Tuning a nanobody against a DUF5130 protein

The target is a DUF5130 domain-containing protein from Actinomycetota.

Target sequence: MPSGDFFTTDEQNQIAKSIAAAEASSDLNFSLYVGELEEGRKDAIKLHKRLENSSATVLVCVDLQNHAIEIVTGSYASSTVDNQACRLAAVSMANAFAINDFVGGFNQAFSVLGAHAYRPKSMTDV

Starting nanobody, numbered sequentially rather than by an antibody scheme: DVQLQASGGGSVQAGGSLRLSCVASQNIFRGNTNGWYRQVPGSQRERVALIYQEVPLYAGSVEGRFTISRDNAKNSIYLQMNNLKPEDSAVYYCRAENFNSYWGQGTQVTVSS

Predicted structure:
Amino acid sequence: MPSGDFFTTDEQNQIAKSIAAAEASSDLNFSLYVGELEEGRKDAIKLHKRLENSSATVLVCVDLQNHAIEIVTGSYASSTVDNQACRLAAVSMANAFAINDFVGGFNQAFSVLGAHAYRPKSMTDV
Amino acid sequence: DVQLQASGGGSVQAGGSLRLSCVASQNIFRGNTNGWYRQVPGSQRERVALIYQEVPLYAGSVEGRFTISRDNAKNSIYLQMNNLKPEDSAVYYCRAENFNSYWGQGTQVTVSS
């Protein structure tokens, strides 16, 4: 990661609002890790496993230097935010990052994940 | 100006211990991923330890010997290094990161056999 301020306060606030919106529309927690993933998905799983309320948490990990994206869901979260939702969010981020739209990539990913998290597990519980 | 000041380095014989400290001029460790990195001249900088939402991660070469901690009231992070080996000799840098990255100036650790 390069040193310095690459994201303005407004940009950081936009990303934080996207995360908060996903949480507000669901019963899940969303966390964002931006940093190195030396062991790739193994690092993402190690981080997720020890988070508070991990079963209801969706952890998005982005290693901008190594161009890696990993999304880990807890057991409760995975019933609505399944593997397909995670792949869609990851592809959306990768596409946005490819054109240097980093803020857009984060916002779109949490929008996708939040939309999936809103759906009920069972039609009988509506 | 955000400033990170690393300290606590020095020379020690193999098997010894050192405690590195990194103090920030502002409250930047809370809400960020914080860590320690090291670099030997001529090599790439490598991650030694990080802490994210109170969850530590360690490089395999230091796991069980090093402990990262954070004191938000003192705007500080620490690296307790036990059972030091000559291979641990390097300049150690502290870092606070998330969307942006802030680095300390480094502190030299030299472990002699």

All structures and outcomes here are computed predictions, and none has been tested in an experiment.

If the starting nanobody acquires N100R, which way does binding move? Prediction: downward, most likely. N100, in CDR3, lies against the target's G4 and D5 and hydrogen bonds to the backbone of F6 and F7. The mutant has no reliable pose, perhaps because a long arginine cannot reproduce those short-range bonds.

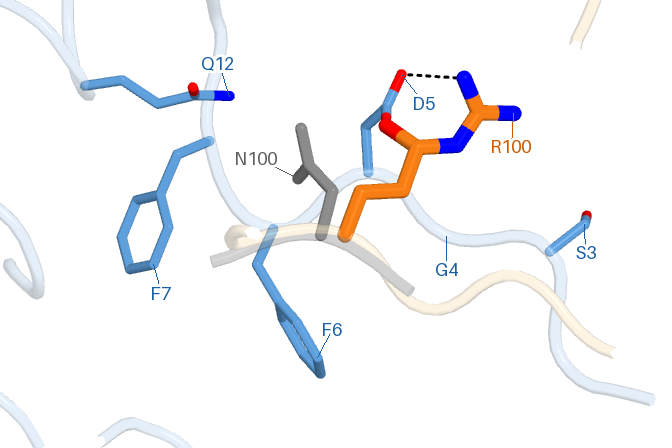
N100R near target residues G4 to F7, with the old side chain gray, the new one orange and the target's residues blue. Only one of the repeated predictions is pictured each time, with dashes for its possible hydrogen bonds; the description keeps to bonds found in a majority of the models.

Does V55I/N98Y sacrifice binding strength? Prediction: yes, strength is lost. V55, in CDR2, rests against the target's helical L47 and R50, while N98, in CDR3, makes no steady contact. Both mutations add bulk, but the mutant's placement is uncertain and neither can be singled out.

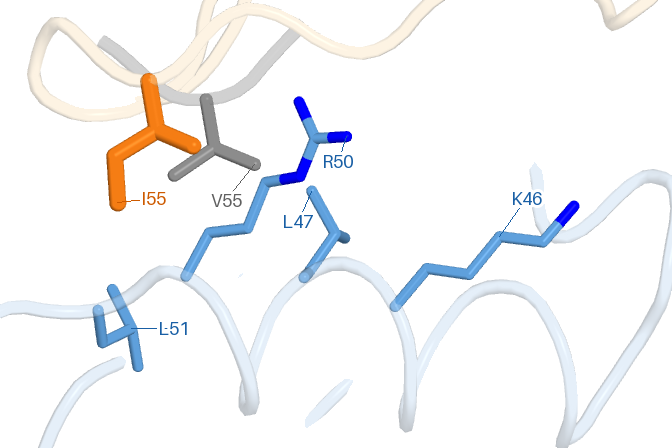
V55I beside target residues L47, R50 and L51.

What does N98V do to the strength of the complex? Prediction: it weakens it greatly, leaving no dependable pose. N98 has no lasting contact to lose, so the contacts don't explain this. Asparagine may help shape CDR3.

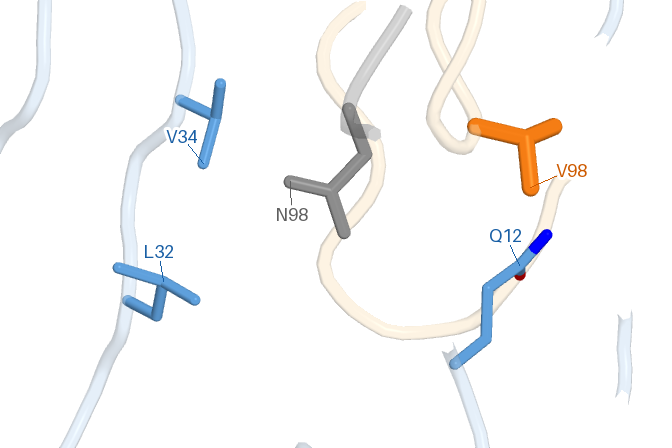
N98V laid onto the earlier pose, near target residues Q12, L32 and V34.

Is N100V expected to enhance or reduce affinity? Prediction: reduce it, sharply. The mutant finds no settled position. Valine's side chain cannot hydrogen bond, so it probably forfeits asparagine's hold on the backbone of the target's F6 and F7.

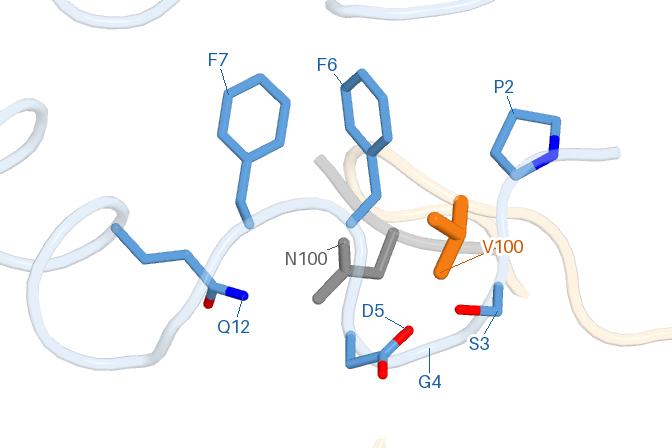
N100V beside target residues G4, D5, F6 and F7.

Is Y52S/N98Q predicted to bind more strongly? Prediction: no, far more weakly. Y52, in CDR2, nestles among the target's L32, Y33, L47, L51 and L59 and hydrogen bonds to the L32 backbone. Serine would leave that hydrophobic patch largely unfilled, though the unreliable pose and the accompanying N98Q leave the cause open.

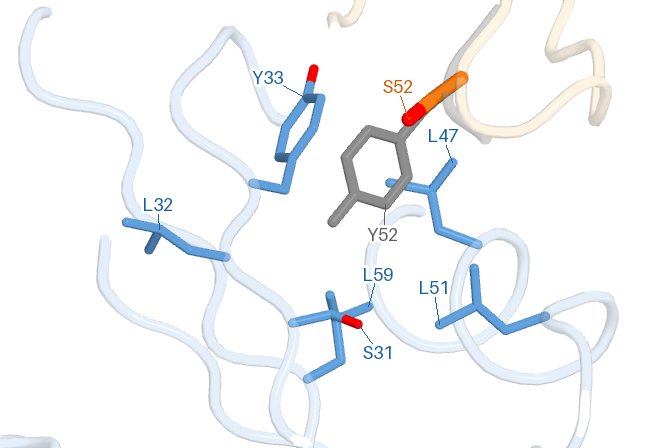
Y52S laid onto the earlier pose, among target residues L32, Y33, L47, L51 and L59.

True or false: N100D changes binding very little. Prediction: false, binding deteriorates, and the pose becomes doubtful. Aspartate has asparagine's shape but lacks its hydrogen bond donor and brings a negative charge near the target's D5. Either could matter. The starting nanobody remains the best design so far.

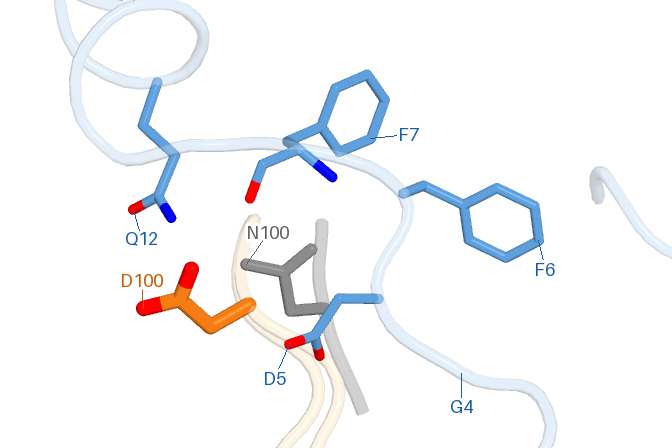
N100D beside target residues D5, F6 and F7.

If the nanobody acquires T33V/P56T, which way does binding move? Prediction: strongly upward. In CDR1, V33 keeps threonine's contact with the target's Y33, offering the ring a methyl in place of a hydroxyl. In CDR2, P56 only grazes the target's R50, whereas T56 hydrogen bonds to it through the backbone.

Elsewhere, the binder's Y37 and E97 gain hydrogen bonds to the target's E36, while binder Q53 leaves target L51 and binder L57 leaves target D43. The credit cannot be split between the mutations, and both are carried forward.

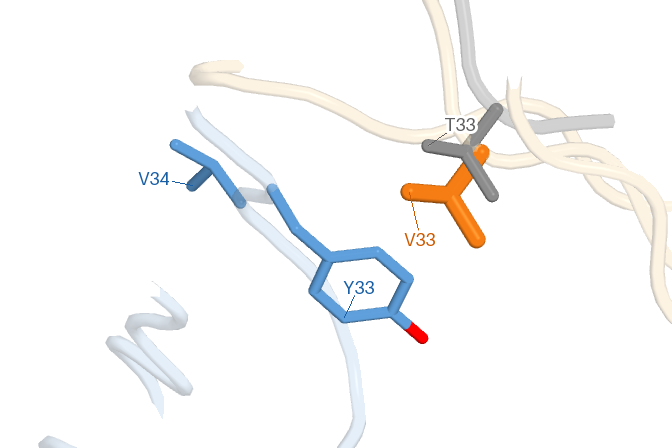
T33V beside target residues Y33 and V34.

Does N98W/F99W sacrifice binding strength? Prediction: yes, a great deal. In the best design so far, N98 brushes the target's V34, and F99 sits among its F7, Q12, I15, L32, V34 and F106. Two adjacent tryptophans may be too bulky for CDR3 here, although the mutant gives no trustworthy pose to check.

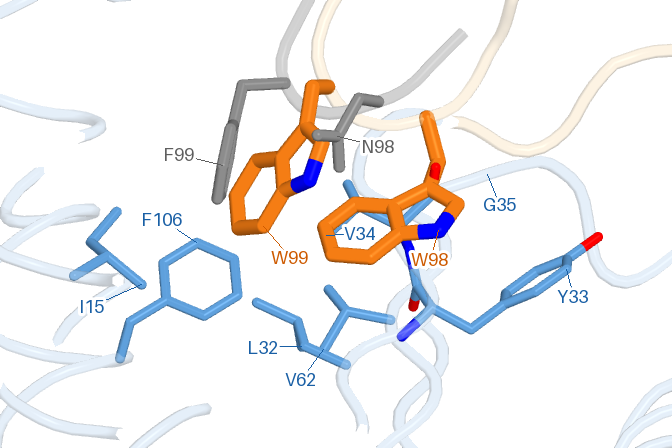
N98W/F99W laid onto the earlier pose, near target residues I15, L32, V34 and F106.

What does Y52W do to the strength of the complex? Prediction: it strengthens it. Tryptophan keeps the hydrogen bond to the target's L32 backbone and the contacts with L32, Y33, L47 and L51, and also reaches S31 and L59. The larger ring seems to fill this patch between strand and helix better. Meanwhile, the binder's Y37 loses its hydrogen bond, and its F99 trades the target's Q12 and I15 for L64. Y52W joins the best design so far.

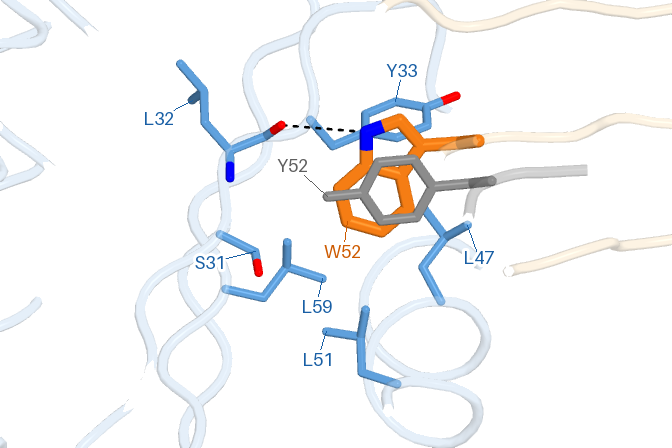
Y52W among target residues S31, L32, Y33, L47, L51 and L59.

On this background, is N100R expected to enhance or reduce affinity? Prediction: neither. N100 now only leans on the target's D5, without its earlier backbone bonds, which may be why replacing it costs less. Arginine adds a salt bridge to D5, but the binder's V55 loses the target's L47, and a few gains elsewhere bring no net advantage. N100 stays.

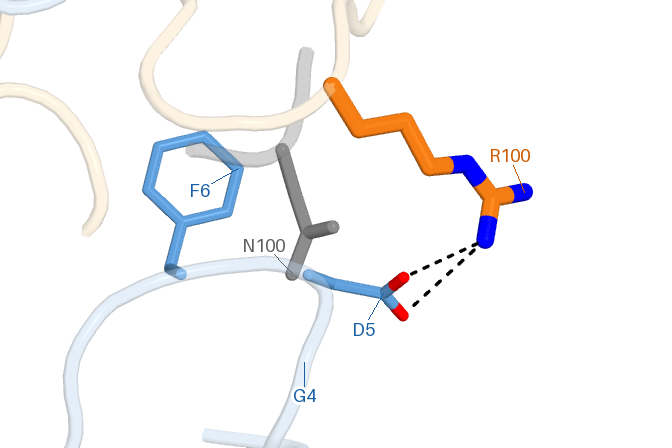
N100R beside target residues G4, D5 and F6.

Is N98F predicted to bind more strongly? Prediction: no, more weakly. N98 now touches the target's F7, and phenylalanine meets V34 instead. That hydrophobic contact apparently does not make up for losing the small polar residue.

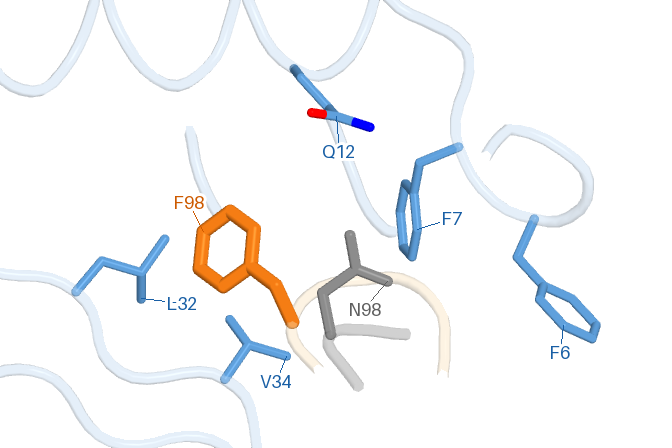
N98F near target residues F6, F7 and V34.

True or false: L57F changes binding very little. Prediction: false, binding deteriorates. L57, in CDR2, lies along the target's helix at K46, L47 and R50. Phenylalanine keeps only K46, and the binder's V55 also loses L47, suggesting that a flat ring fits here less well than branched leucine.

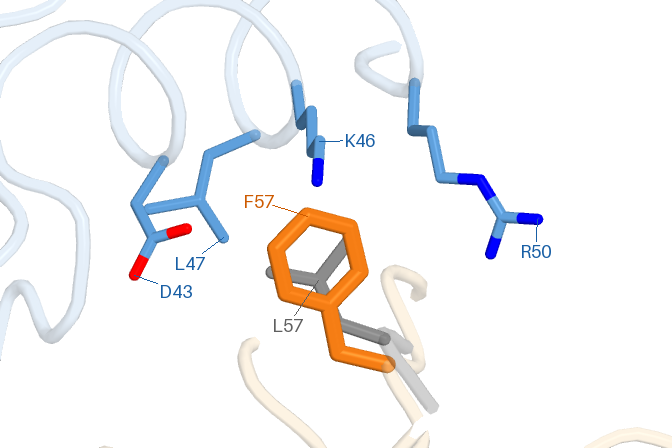
L57F beside target residues K46, L47 and R50.

If the best design so far acquires L57N, which way does binding move? Prediction: steeply downward, with no convincing pose. Asparagine is close to leucine in size but polar, so it probably makes a poor partner for the target's L47 and the hydrocarbon stems of K46 and R50.

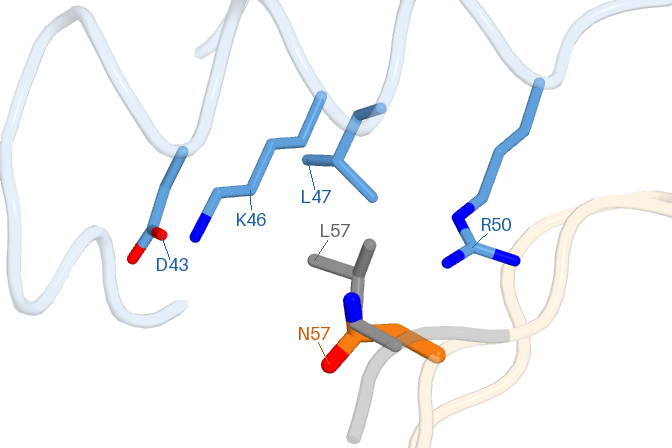
L57N beside target residues K46, L47 and R50.

Does N98Y/N100I sacrifice binding strength? Prediction: yes, it falls. Y98 gives up the target's F7 and finds no steady replacement, while I100 shifts from D5 to F6. CDR3 loses two polar amides at once, so their effects cannot be separated.

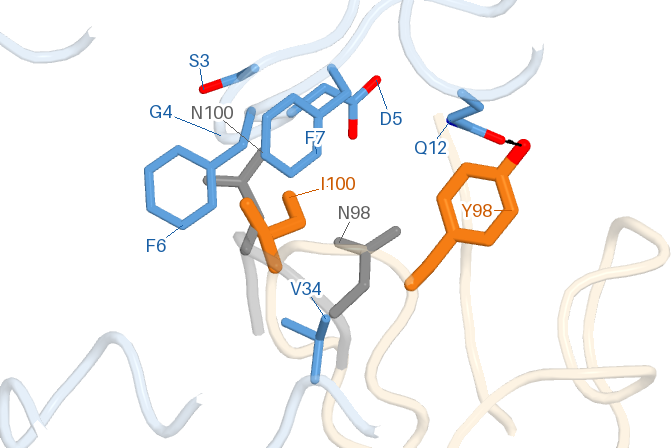
N98Y/N100I near target residues D5, F6 and F7.

What does V55W do to the strength of the complex? Prediction: it weakens it severely. V55 tucks against the target's L47, R50 and L51. The mutant cannot be placed reliably, and a plausible reason is that tryptophan is too large for this spot.

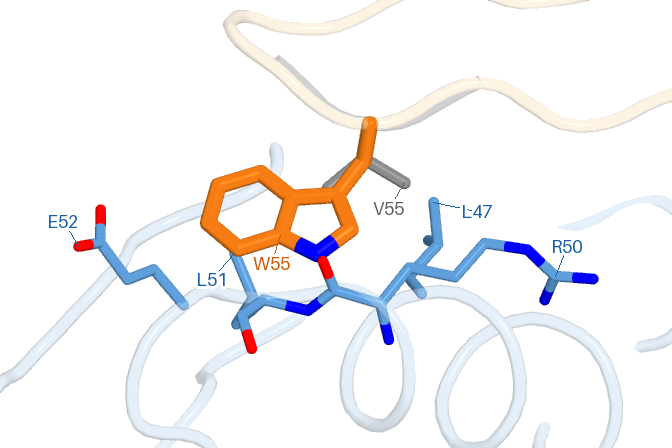
V55W laid onto the earlier pose, beside target residues L47, R50 and L51.

Is V55D/Y102W expected to enhance or reduce affinity? Prediction: reduce it, substantially. Aspartate could pair with the target's R50, but would put a charge beside L47 and L51. In CDR3, Y102 contacts the target's D5 and F6 and hydrogen bonds to the D5 backbone, which tryptophan might disrupt. The pose is uncertain, and either mutation could be responsible.

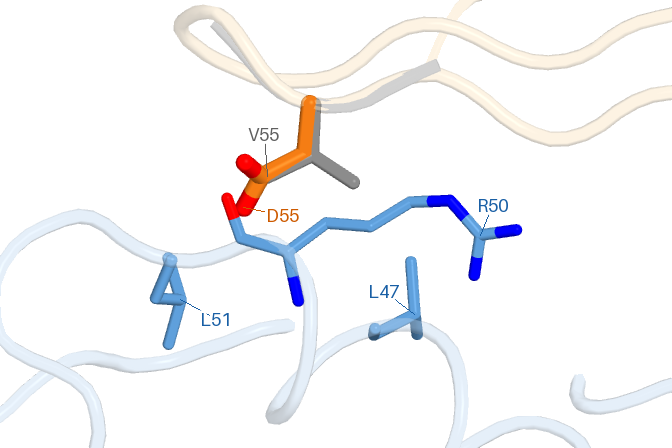
V55D laid onto the earlier pose, beside target residues L47, R50 and L51.

On the current background, is N98V predicted to bind more strongly? Prediction: no, more weakly. Valine loses asparagine's contact with the target's F7 and only skims F6 and V34. This again suggests that hydrophobic side chains suit the position poorly.

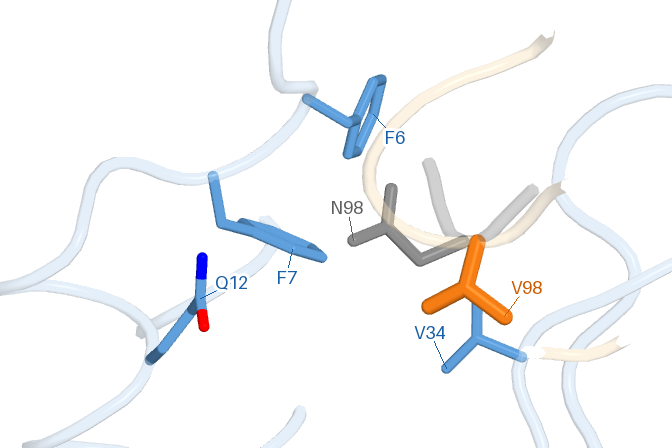
N98V near target residues F6, F7 and V34.

True or false: F99A changes binding very little. Prediction: false, binding improves. F99 touches the target's M1, F7, L64 and F102, whereas alanine touches only F6, so lost contacts alone cannot explain the result. The ring's partners have shifted from design to design, and removing it may let CDR3 settle against the target's N-terminal loop. F99A is kept.

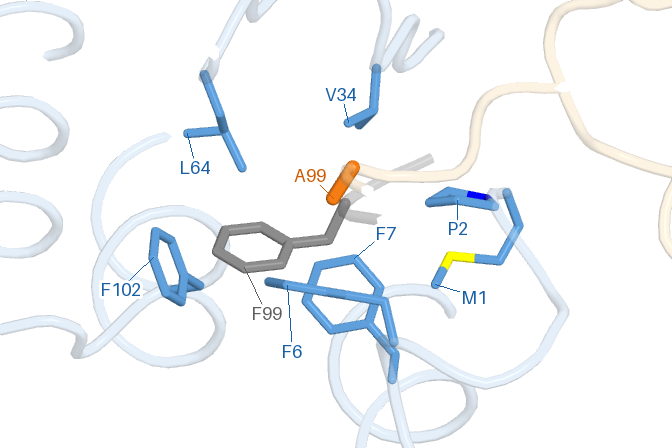
F99A near target residues M1, F6, F7, L64 and F102.

The best design overall is T33V/Y52W/P56T/F99A, predicted to bind far better than the start and with a confidently modelled interface.

Final sequence: DVQLQASGGGSVQAGGSLRLSCVASQNIFRGNVNGWYRQVPGSQRERVALIWQEVTLYAGSVEGRFTISRDNAKNSIYLQMNNLKPEDSAVYYCRAENANSYWGQGTQVTVSS

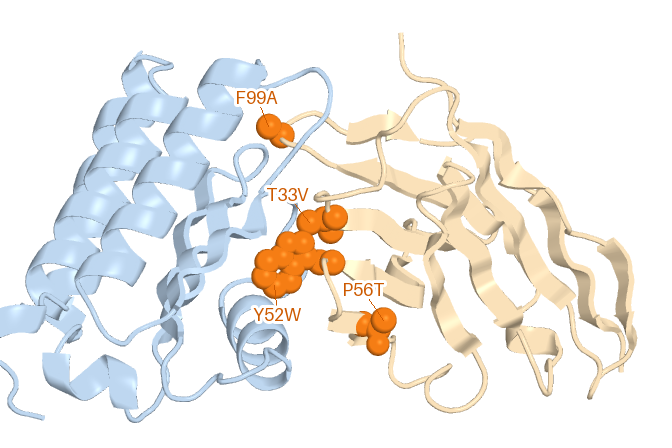
The whole final complex, with the target pale blue, the binder pale orange and the side chains that differ from the start as orange spheres.

The predictions favor a hydrophobic center, with a large aromatic at binder position 52 against the target's Y33, L47, L51 and L59. Beside it, compact V55 and branched L57 cover the target's helix, and V33 meets the target's Y33. Valine at 33 and threonine at 56 are supported only as a pair.

Around that center, the modelled interface is more polar. The binder's framework R47 forms salt bridges with the target's E38 and D43, and its R95 and E97 engage E36, though none of these was mutated. Along the target's N-terminal loop, the binder's R30, N32 and N98 hydrogen bond to S3, Y102 bonds to D5, and A99 and N100 rest against F6.

The predictions favor keeping asparagine at 98, a small side chain at 99, and asparagine at 100, where arginine is tolerated only on a later background. They argue against hydrophobic replacements at 98, great bulk at 55, and an aromatic or polar substitute for leucine at 57.